# Fitting a nanobody to a nucleotidyl transferase domain

How can a binder cover greasy side chains without stranding the charged ones beside them? That is the problem at this site on the polymerase nucleotidyl transferase domain-containing protein from Candidatus Doudnabacteria. All structures and outcomes here are computed, so even plausible binding effects remain unmeasured predictions.

Target: MLTLEEIKKRAIPILKKNDVEFAGIFGSYARGEAGPDSDVDLIVRFGKSANEKSLLDIIHLENELTDAFGTKTDLATEDELHPMIKPQVEKDLVPIYGKR

Starting nanobody: QVQLVESGGGLVQPGGSLRLSCAASGSIFADYPKGWYRQAPGKQRELVAHIGSLGFTLYADSVKGRFTISRDNAKNTVYLQMNSLKPEDTAVYYCNEPAGYTFRPIRNAGENPGSWGQGTQVTVSS

The two are predicted to dock like this:
Amino acid sequence: MLTLEEIKKRAIPILKKNDVEFAGIFGSYARGEAGPDSDVDLIVRFGKSANEKSLLDIIHLENELTDAFGTKTDLATEDELHPMIKPQVEKDLVPIYGKR
Amino acid sequence: QVQLVESGGGLVQPGGSLRLSCAASGSIFADYPKGWYRQAPGKQRELVAHIGSLGFTLYADSVKGRFTISRDNAKNTVYLQMNSLKPEDTAVYYCNEPAGYTFRPIRNAGENPGSWGQGTQVTVSS
């Protein structure tokens, strides 16, 4: 099971390559509750190429991150967060890349 | 709790255009994400286009550049403008409000338990 520092280290080159301006970990990894089967929950904000992304671009990014972490990675942007859970996600969020 | 009603389907020749509408009611948030999916006979339901709460849009690669998703929050309606239609676009088109918070339910319709409309048929044939 990776530490948050190792997740950050492995993610940064992938995030830069994909025009990510900000990324943060949430969920069990952010709360220190992750087990061997826990997914990495990652919020990203894309830069200027955001509206040029296709579904395959998102799948490719998730796969690259999953391969780098050795465990499944679930991506989100703030656009996808349900408003009922958004305040808790924002409280838990551990920034790993870029400026929030 | 959310009710979704699609309209605008029909028969059109290759190269033609259609505009689909999805009227939503009962949604707590008018700007909550919506998506268009399609299912051809014998195929799995697949994402066509997605629009997020802050304006992020995502398209299937097969439709990118030809289809445009948009939203009118005052009318609680999401649109799909379909241009340069091809026979392979023939399908039942569904509107969806996802129940999840990551891209997983959005990219995998089979894992998307959110609200679905009844669908509208689009047939592209010469």

Numbering is sequential along each chain, not by an antibody scheme. Every change is in the nanobody, and each mutant is built from and compared with the reference, the best design so far.

## Mutant 1

Problem: Serine in place of Tyr32 accompanies methionine in place of Leu58. Tyr32 rests on target His82 and Pro83, Leu58 on target Lys53, Ser54, Leu55 and Ile58. Is this likely to harm binding?

Solution: Yes, it is likely harmful. Ser32 loses target Pro83, Met58 loses target Lys53, and the nanobody shifts, breaking its His50 hydrogen bond to target Glu80. Poorer packing probably contributes.

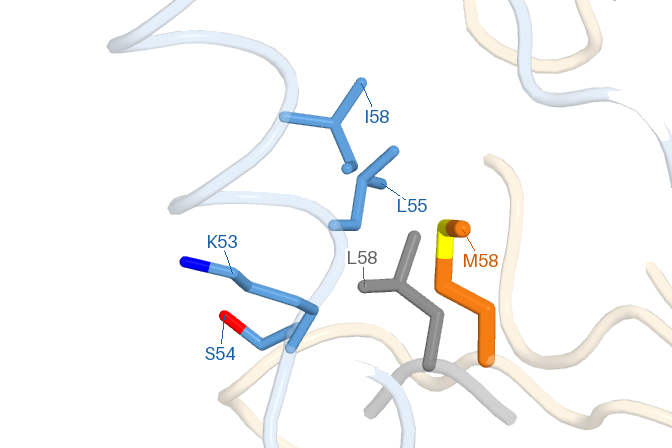
Methionine in place of Leu58 beside target Lys53, Ser54, Leu55 and Ile58, with the old side chain gray, the new orange and the target blue. Throughout, dashed lines are the polar contacts of just the one model drawn; a bond that most other predictions lack is treated as absent in the text.

## Mutant 2

Problem: Take leucine in place of Phe103 and aspartate in place of Arg104. Phe103 nestles among target Ile58, Leu75, Ala76, Thr77 and Glu80; Arg104 forms a salt bridge with target Asp74. What is the net effect on binding?

Solution: A large predicted loss. No reliable arrangement emerges, but a smaller hydrophobe and a reversed charge could both contribute.

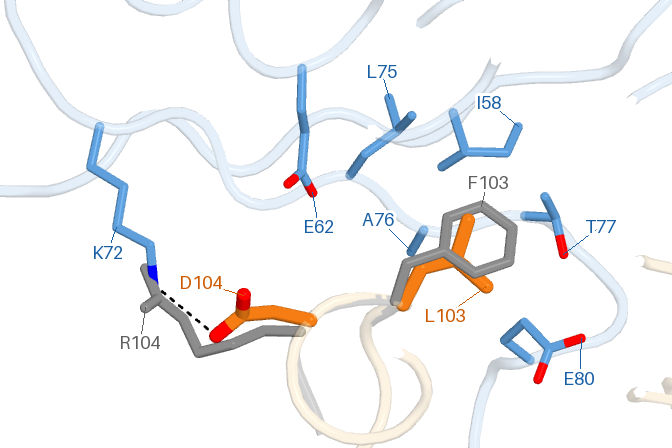
Leu103 and Asp104 with target Ile58, Glu62, Lys72 and Leu75.

## Mutant 3

Problem: Consider aspartate in place of Gly110, a CDR3 residue without lasting target contact. Is this a stronger binder, a weaker one, or neither?

Solution: Stronger, by prediction, and it becomes the reference. Asp110 also stays clear of the target, so contacts do not explain the gain.

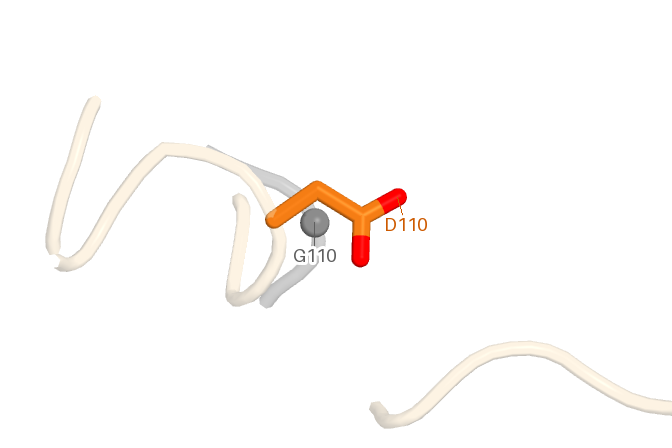
Aspartate in place of Gly110, with no target residue close enough to draw.

## Mutant 4

Problem: CDR1 receives threonine in place of Tyr32, which covers target His82 and Pro83, and leucine in place of Pro33, which grazes target Asp79 and Glu80. Does binding get worse or better?

Solution: Worse, most likely. Leu33 lies against target Glu80, but nanobody His50 loses its bond there. Thr32, like serine earlier, misses target Pro83, suggesting that small side chains lack the reach.

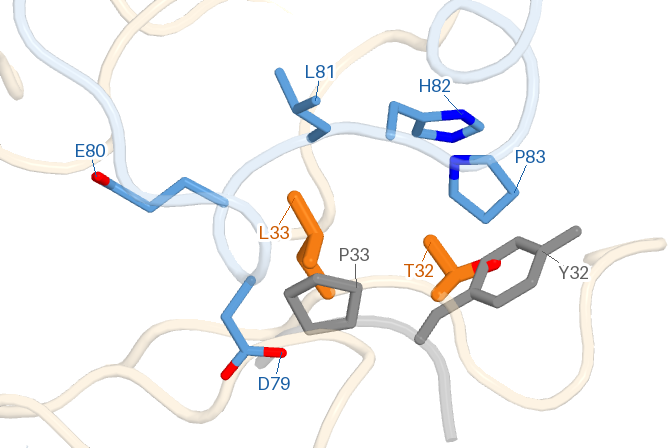
Thr32 and Leu33 near target Glu80, His82 and Pro83.

## Mutant 5

Problem: Try valine in place of Leu58 and tryptophan in place of Phe103. Both original residues touch target Ile58. What happens to the interaction?

Solution: It is predicted to loosen greatly, leaving no dependable model of the complex. Valine may be too short, or tryptophan too bulky.

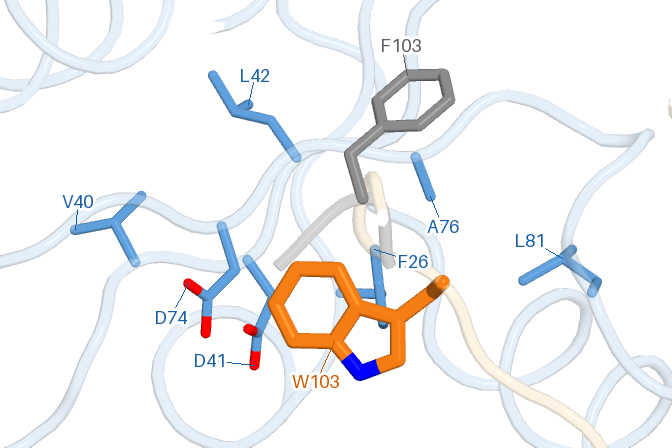
Trp103, overlaid on the reference pose, near target Phe26, Ala76 and Leu81.

## Mutant 6

Problem: Asparagine in place of His50 joins glutamate in place of Arg104. His50 hydrogen-bonds to target Glu80, while Arg104 pairs with target Asp74 near Lys72. Is harm to binding likely?

Solution: Yes, severe harm is predicted. Asn50 keeps the hydrogen bond, but Glu104 makes no steady contact, plausibly repelled by target Asp74.

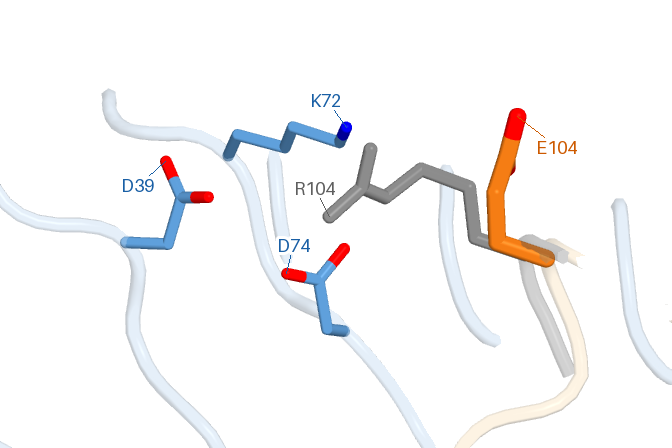
Glutamate in place of Arg104, with target Asp39, Lys72 and Asp74.

## Mutant 7

Problem: This mutant has phenylalanine in place of Tyr59, tryptophan in place of Tyr101 and tyrosine in place of Phe103. Tyr59 and Phe103 make backbone bonds to target Leu55 and Leu75 respectively; Tyr101 meets target Phe26, Leu81 and Ile85. What is the net effect?

Solution: A predicted loss. Phe59 keeps its bond, but the pose moves: Trp101 only brushes target Ile85, and Tyr103 gives up its backbone bond and settles against target Phe26, Ala76 and Leu81. The enlarged side chains may not fit the original spaces.

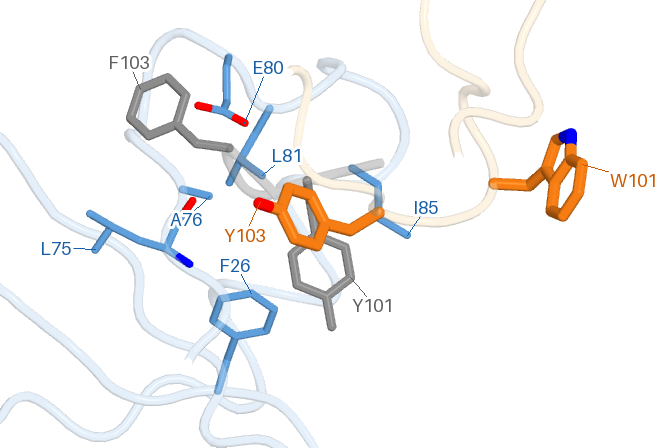
Tyr103 and Trp101 near target Phe26, Leu81 and Ile85, with the old binder overlaid on the new pose.

## Mutant 8

Problem: Put tryptophan in place of Leu58, which touches target Leu55 and Ile58, and lysine in place of Tyr101, which touches target Phe26, Leu81 and Ile85. Stronger binder, weaker, or neither?

Solution: Much weaker, by prediction, with no trustworthy placement. Crowding at 58 or a charge among hydrophobes at 101 could be responsible.

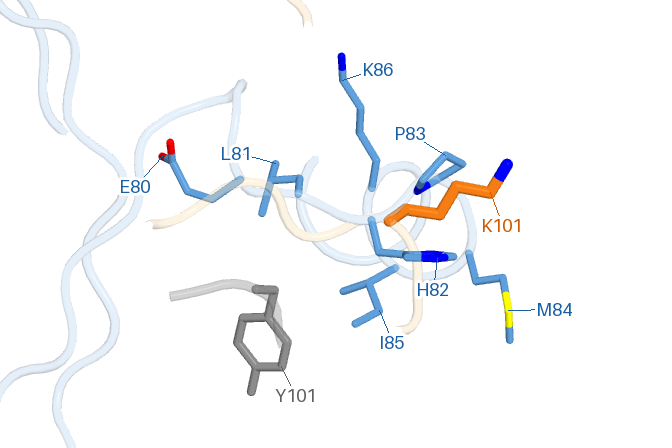
Lys101, overlaid on the reference pose, near target Leu81 and Ile85.

## Mutant 9

Problem: Combine tyrosine in place of Leu58, valine in place of Thr102 and valine in place of Arg107. Leu58 contacts target Leu55 and Ile58, Thr102 lines target Asp74 to Ala76, and Arg107 touches target Leu55 and Ile59 while pairing with Glu62. Does binding worsen or improve?

Solution: Most likely it worsens sharply. No convincing pose remains, so extra bulk at 58 and the forfeited salt bridge are only suspects.

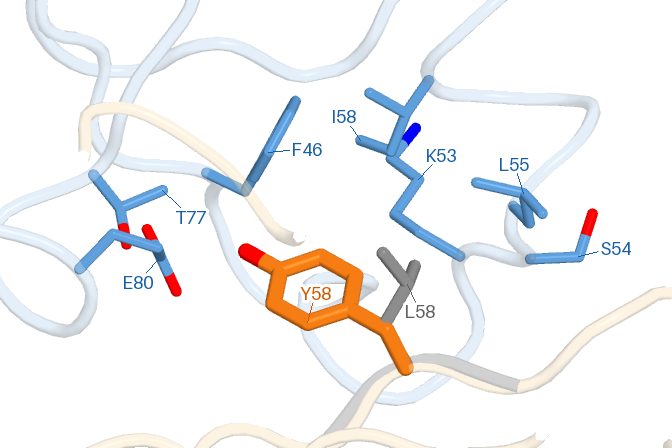
Tyr58, overlaid on the reference pose, near target Phe46, Leu55 and Ile58.

## Mutant 10

Problem: Take alanine in place of Pro105, which lacks steady target contact, and tyrosine in place of Arg107, the partner of target Glu62. What does this do to the interaction?

Solution: It is predicted to tighten, giving a new reference. Tyr107 covers target Leu55, Ile59 and Glu62 and hydrogen-bonds to the last, apparently substituting for the salt bridge. Ala105 makes no lasting contact but might alter the loop.

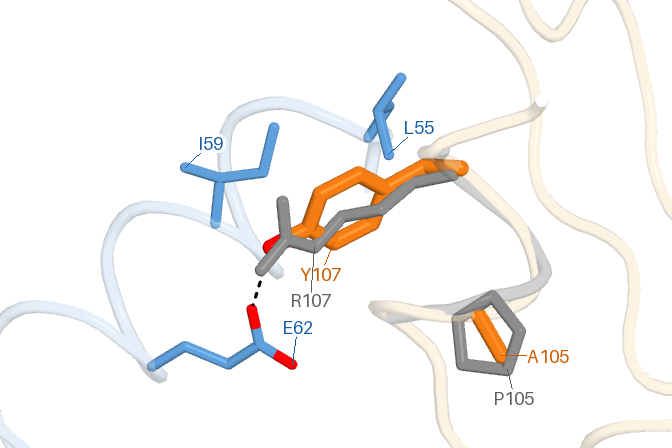
Tyr107 and Ala105 with target Leu55, Ile59 and Glu62.

## Mutant 11

Problem: Isoleucine in place of Phe103 comes with glutamine in place of Tyr107. Phe103 touches target Ile58, Leu75 to Thr77 and Glu80; Tyr107 bonds to target Glu62. Is this likely to be harmful?

Solution: Yes, likely very harmful. Ile103 keeps the backbone bond but packs only against target Ile58, and Gln107 loses target Glu62. Both losses plausibly matter.

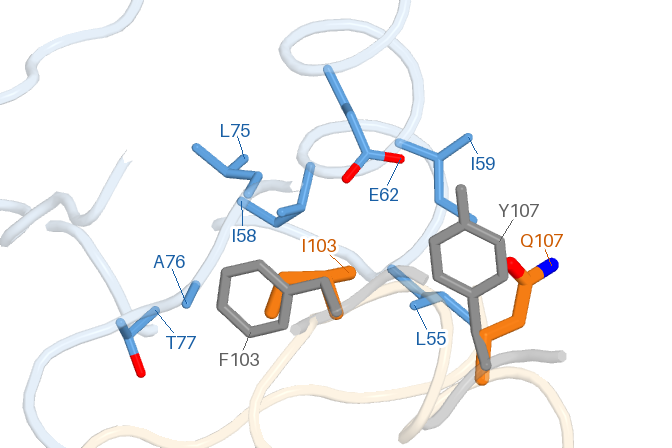
Ile103 and Gln107 with target Ile58, Glu62 and Leu75.

## Mutant 12

Problem: CDR2 takes alanine in place of Leu54, serine in place of Gly55 and arginine in place of Leu58. The first two originals bond to target Asp79 through their backbones; Leu58 contacts target Ser54, Leu55 and Ile58. What is the net effect?

Solution: A large computed loss. Arg58 gains a salt bridge to target Glu80, but both bonds to target Asp79 disappear, as does nanobody Ser53's backbone pairing with it. The new bridge apparently cannot compensate.

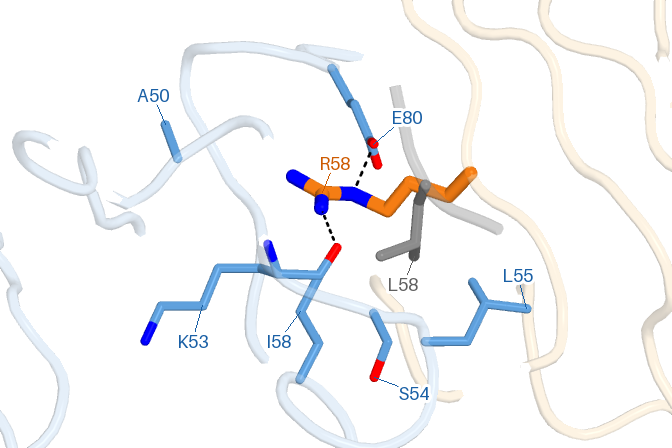
Arginine in place of Leu58 near target Lys53, Ile58 and Glu80.

## Mutant 13

Problem: Consider tyrosine in place of Leu54 and proline in place of Phe56. Both original backbones bond to target Asp79, and Phe56 also touches target Phe46. Stronger, weaker, or neither?

Solution: Far weaker, by prediction. Both newcomers touch target Asp79 without bonding to it, and nanobody Gly55 loses its bond too. Proline has no backbone NH to donate, which may help unravel the network.

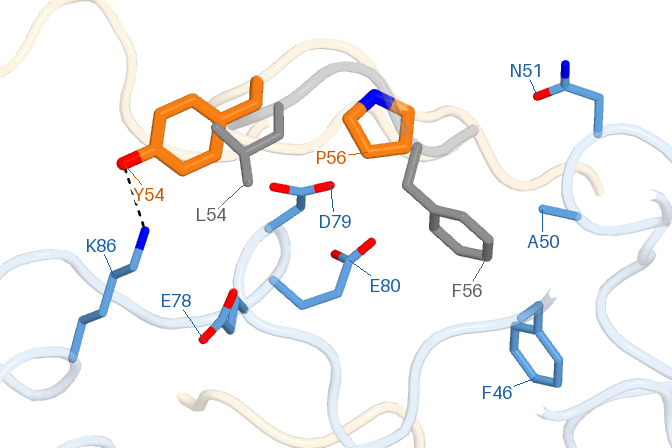
Pro56 and Tyr54 near target Phe46 and Asp79.

## Mutant 14

Problem: Try phenylalanine in place of both Leu58 and Tyr101, with tryptophan in place of Tyr107. Leu58 touches target Ser54, Leu55 and Ile58; Tyr101, target Phe26, Glu80, Leu81 and Ile85; Tyr107, target Leu55, Ile59 and Glu62. Does binding get worse or better?

Solution: Much worse, most likely. Phe101 keeps its contacts and adds target Ala76, whereas Phe58 and Trp107 retain only target Leu55, making them the likelier causes.

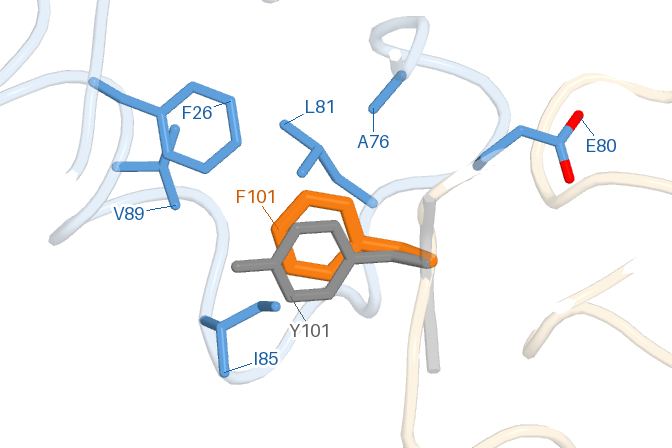
Phenylalanine in place of Tyr101 among target Phe26, Ala76, Leu81 and Ile85.

## Mutant 15

Problem: Put leucine in place of Tyr101, which meets target Phe26 and Ile85, and aspartate in place of Phe103, which meets target Ile58 and Glu80. What happens to the interaction?

Solution: It is predicted to loosen drastically, with no credible pose. Removing both rings and setting an acid near target Glu80 is probably costly.

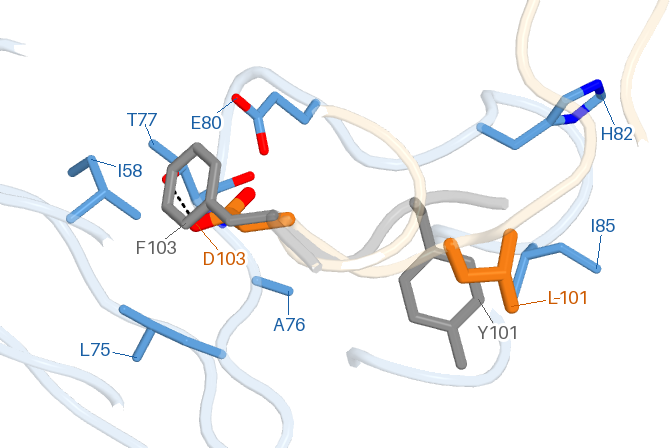
Asp103 and Leu101 with target Ile58, Glu80 and Ile85.

## Mutant 16

Problem: The sole change is phenylalanine in place of Arg104, which now bridges target Glu62 and Asp74 and bonds to the target's Thr73 backbone, despite nearby Lys72. Is it likely to be harmful?

Solution: Yes, likely harmful. Phe104 merely skims target Glu62 and Lys72. This isolated change suggests that arginine's polar bonds outweigh any repulsion from the lysine.

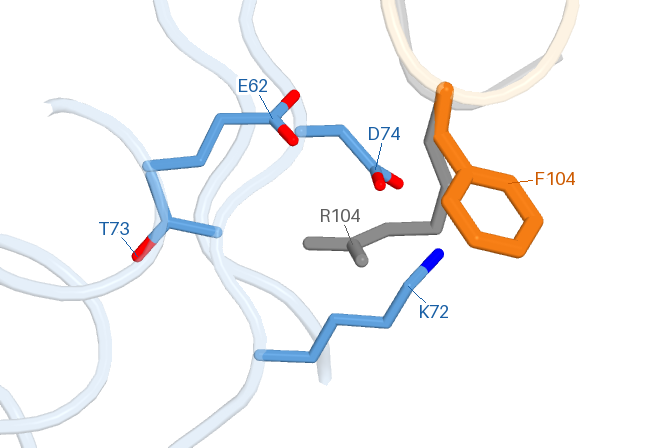
Phenylalanine in place of Arg104 near target Glu62, Lys72, Thr73 and Asp74.

## Mutant 17

Problem: Combine arginine in place of Thr57, methionine in place of Tyr59 and arginine in place of Tyr107. The first two originals bond through their backbones to target Asn51 and Leu55 respectively; Tyr107 bonds to target Glu62. What is the net effect?

Solution: A predicted gain, and this becomes the reference. Both backbone bonds survive, as they need no particular side chain, and Arg107 restores the salt bridge to target Glu62. No single change can claim the credit.

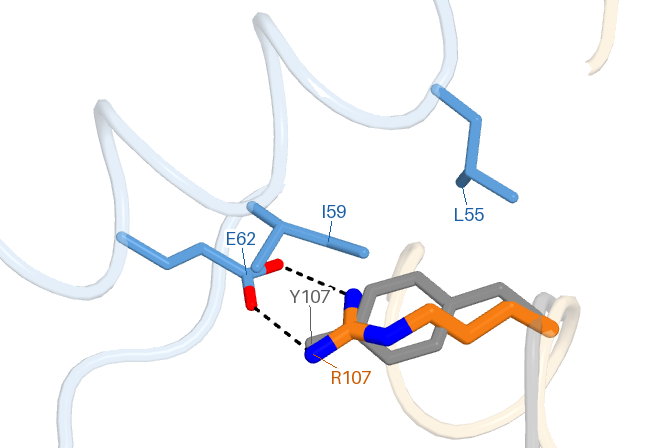
Arginine in place of Tyr107 beside target Leu55, Ile59 and Glu62.

## Mutant 18

Problem: Take asparagine in place of Ile28, which has no steady target contact, and phenylalanine in place of Tyr101, which touches target Phe26, Glu80, Leu81 and Ile85. Stronger, weaker, or neither?

Solution: Stronger, by prediction, so both changes stay. Phe101 adds target Val89, perhaps because a ring without a hydroxyl suits this greasy patch. Asn28 makes no steady contact, yet may contribute, since nanobody Asp31 replaces Phe29 against target Pro83.

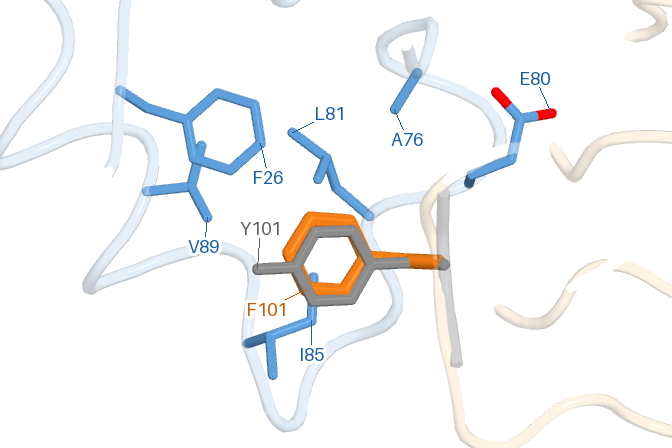
Phenylalanine in place of Tyr101 among target Phe26, Leu81, Ile85 and Val89.

## What this target wants

Mutant 18 is the best design, with a confidently modelled interface and far better predicted binding than the start. It carries Asn28, Arg57, Met59, Phe101, Ala105 and Asp110.

Final nanobody: QVQLVESGGGLVQPGGSLRLSCAASGSNFADYPKGWYRQAPGKQRELVAHIGSLGFRLMADSVKGRFTISRDNAKNTVYLQMNSLKPEDTAVYYCNEPAGFTFRAIRNADENPGSWGQGTQVTVSS

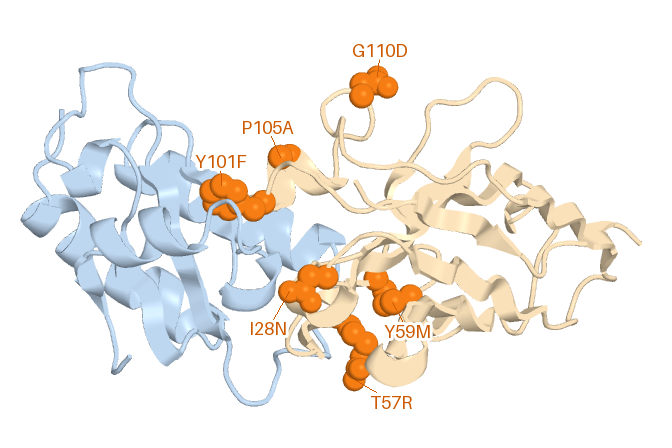
The final complex, with the target pale blue, the binder pale orange and side chains differing from the start as orange spheres.

The predictions favor two nanobody rings in CDR3: Phe101 against target Phe26, Leu81, Ile85 and Val89, and Phe103 between target Ile58 and Leu75 to Thr77. Beside them, they favor Arg104 for target Glu62 and Asp74, and arginine or tyrosine at 107 for target Glu62.

In CDR2, they favor a backbone at 53 to 56 that can hydrogen-bond to target Asp79, and leucine at 58 against target Leu55 and Ile58. Nanobody positions 57 and 59 bond through their backbones and appear more permissive. In CDR1, Tyr32 spans target His82 and Pro83.

The predictions argue against acids at 104, proline at 56, small residues at 32, and replacing Leu58 or Phe103. These warnings come from combined changes, so the blame on any one residue remains an inference.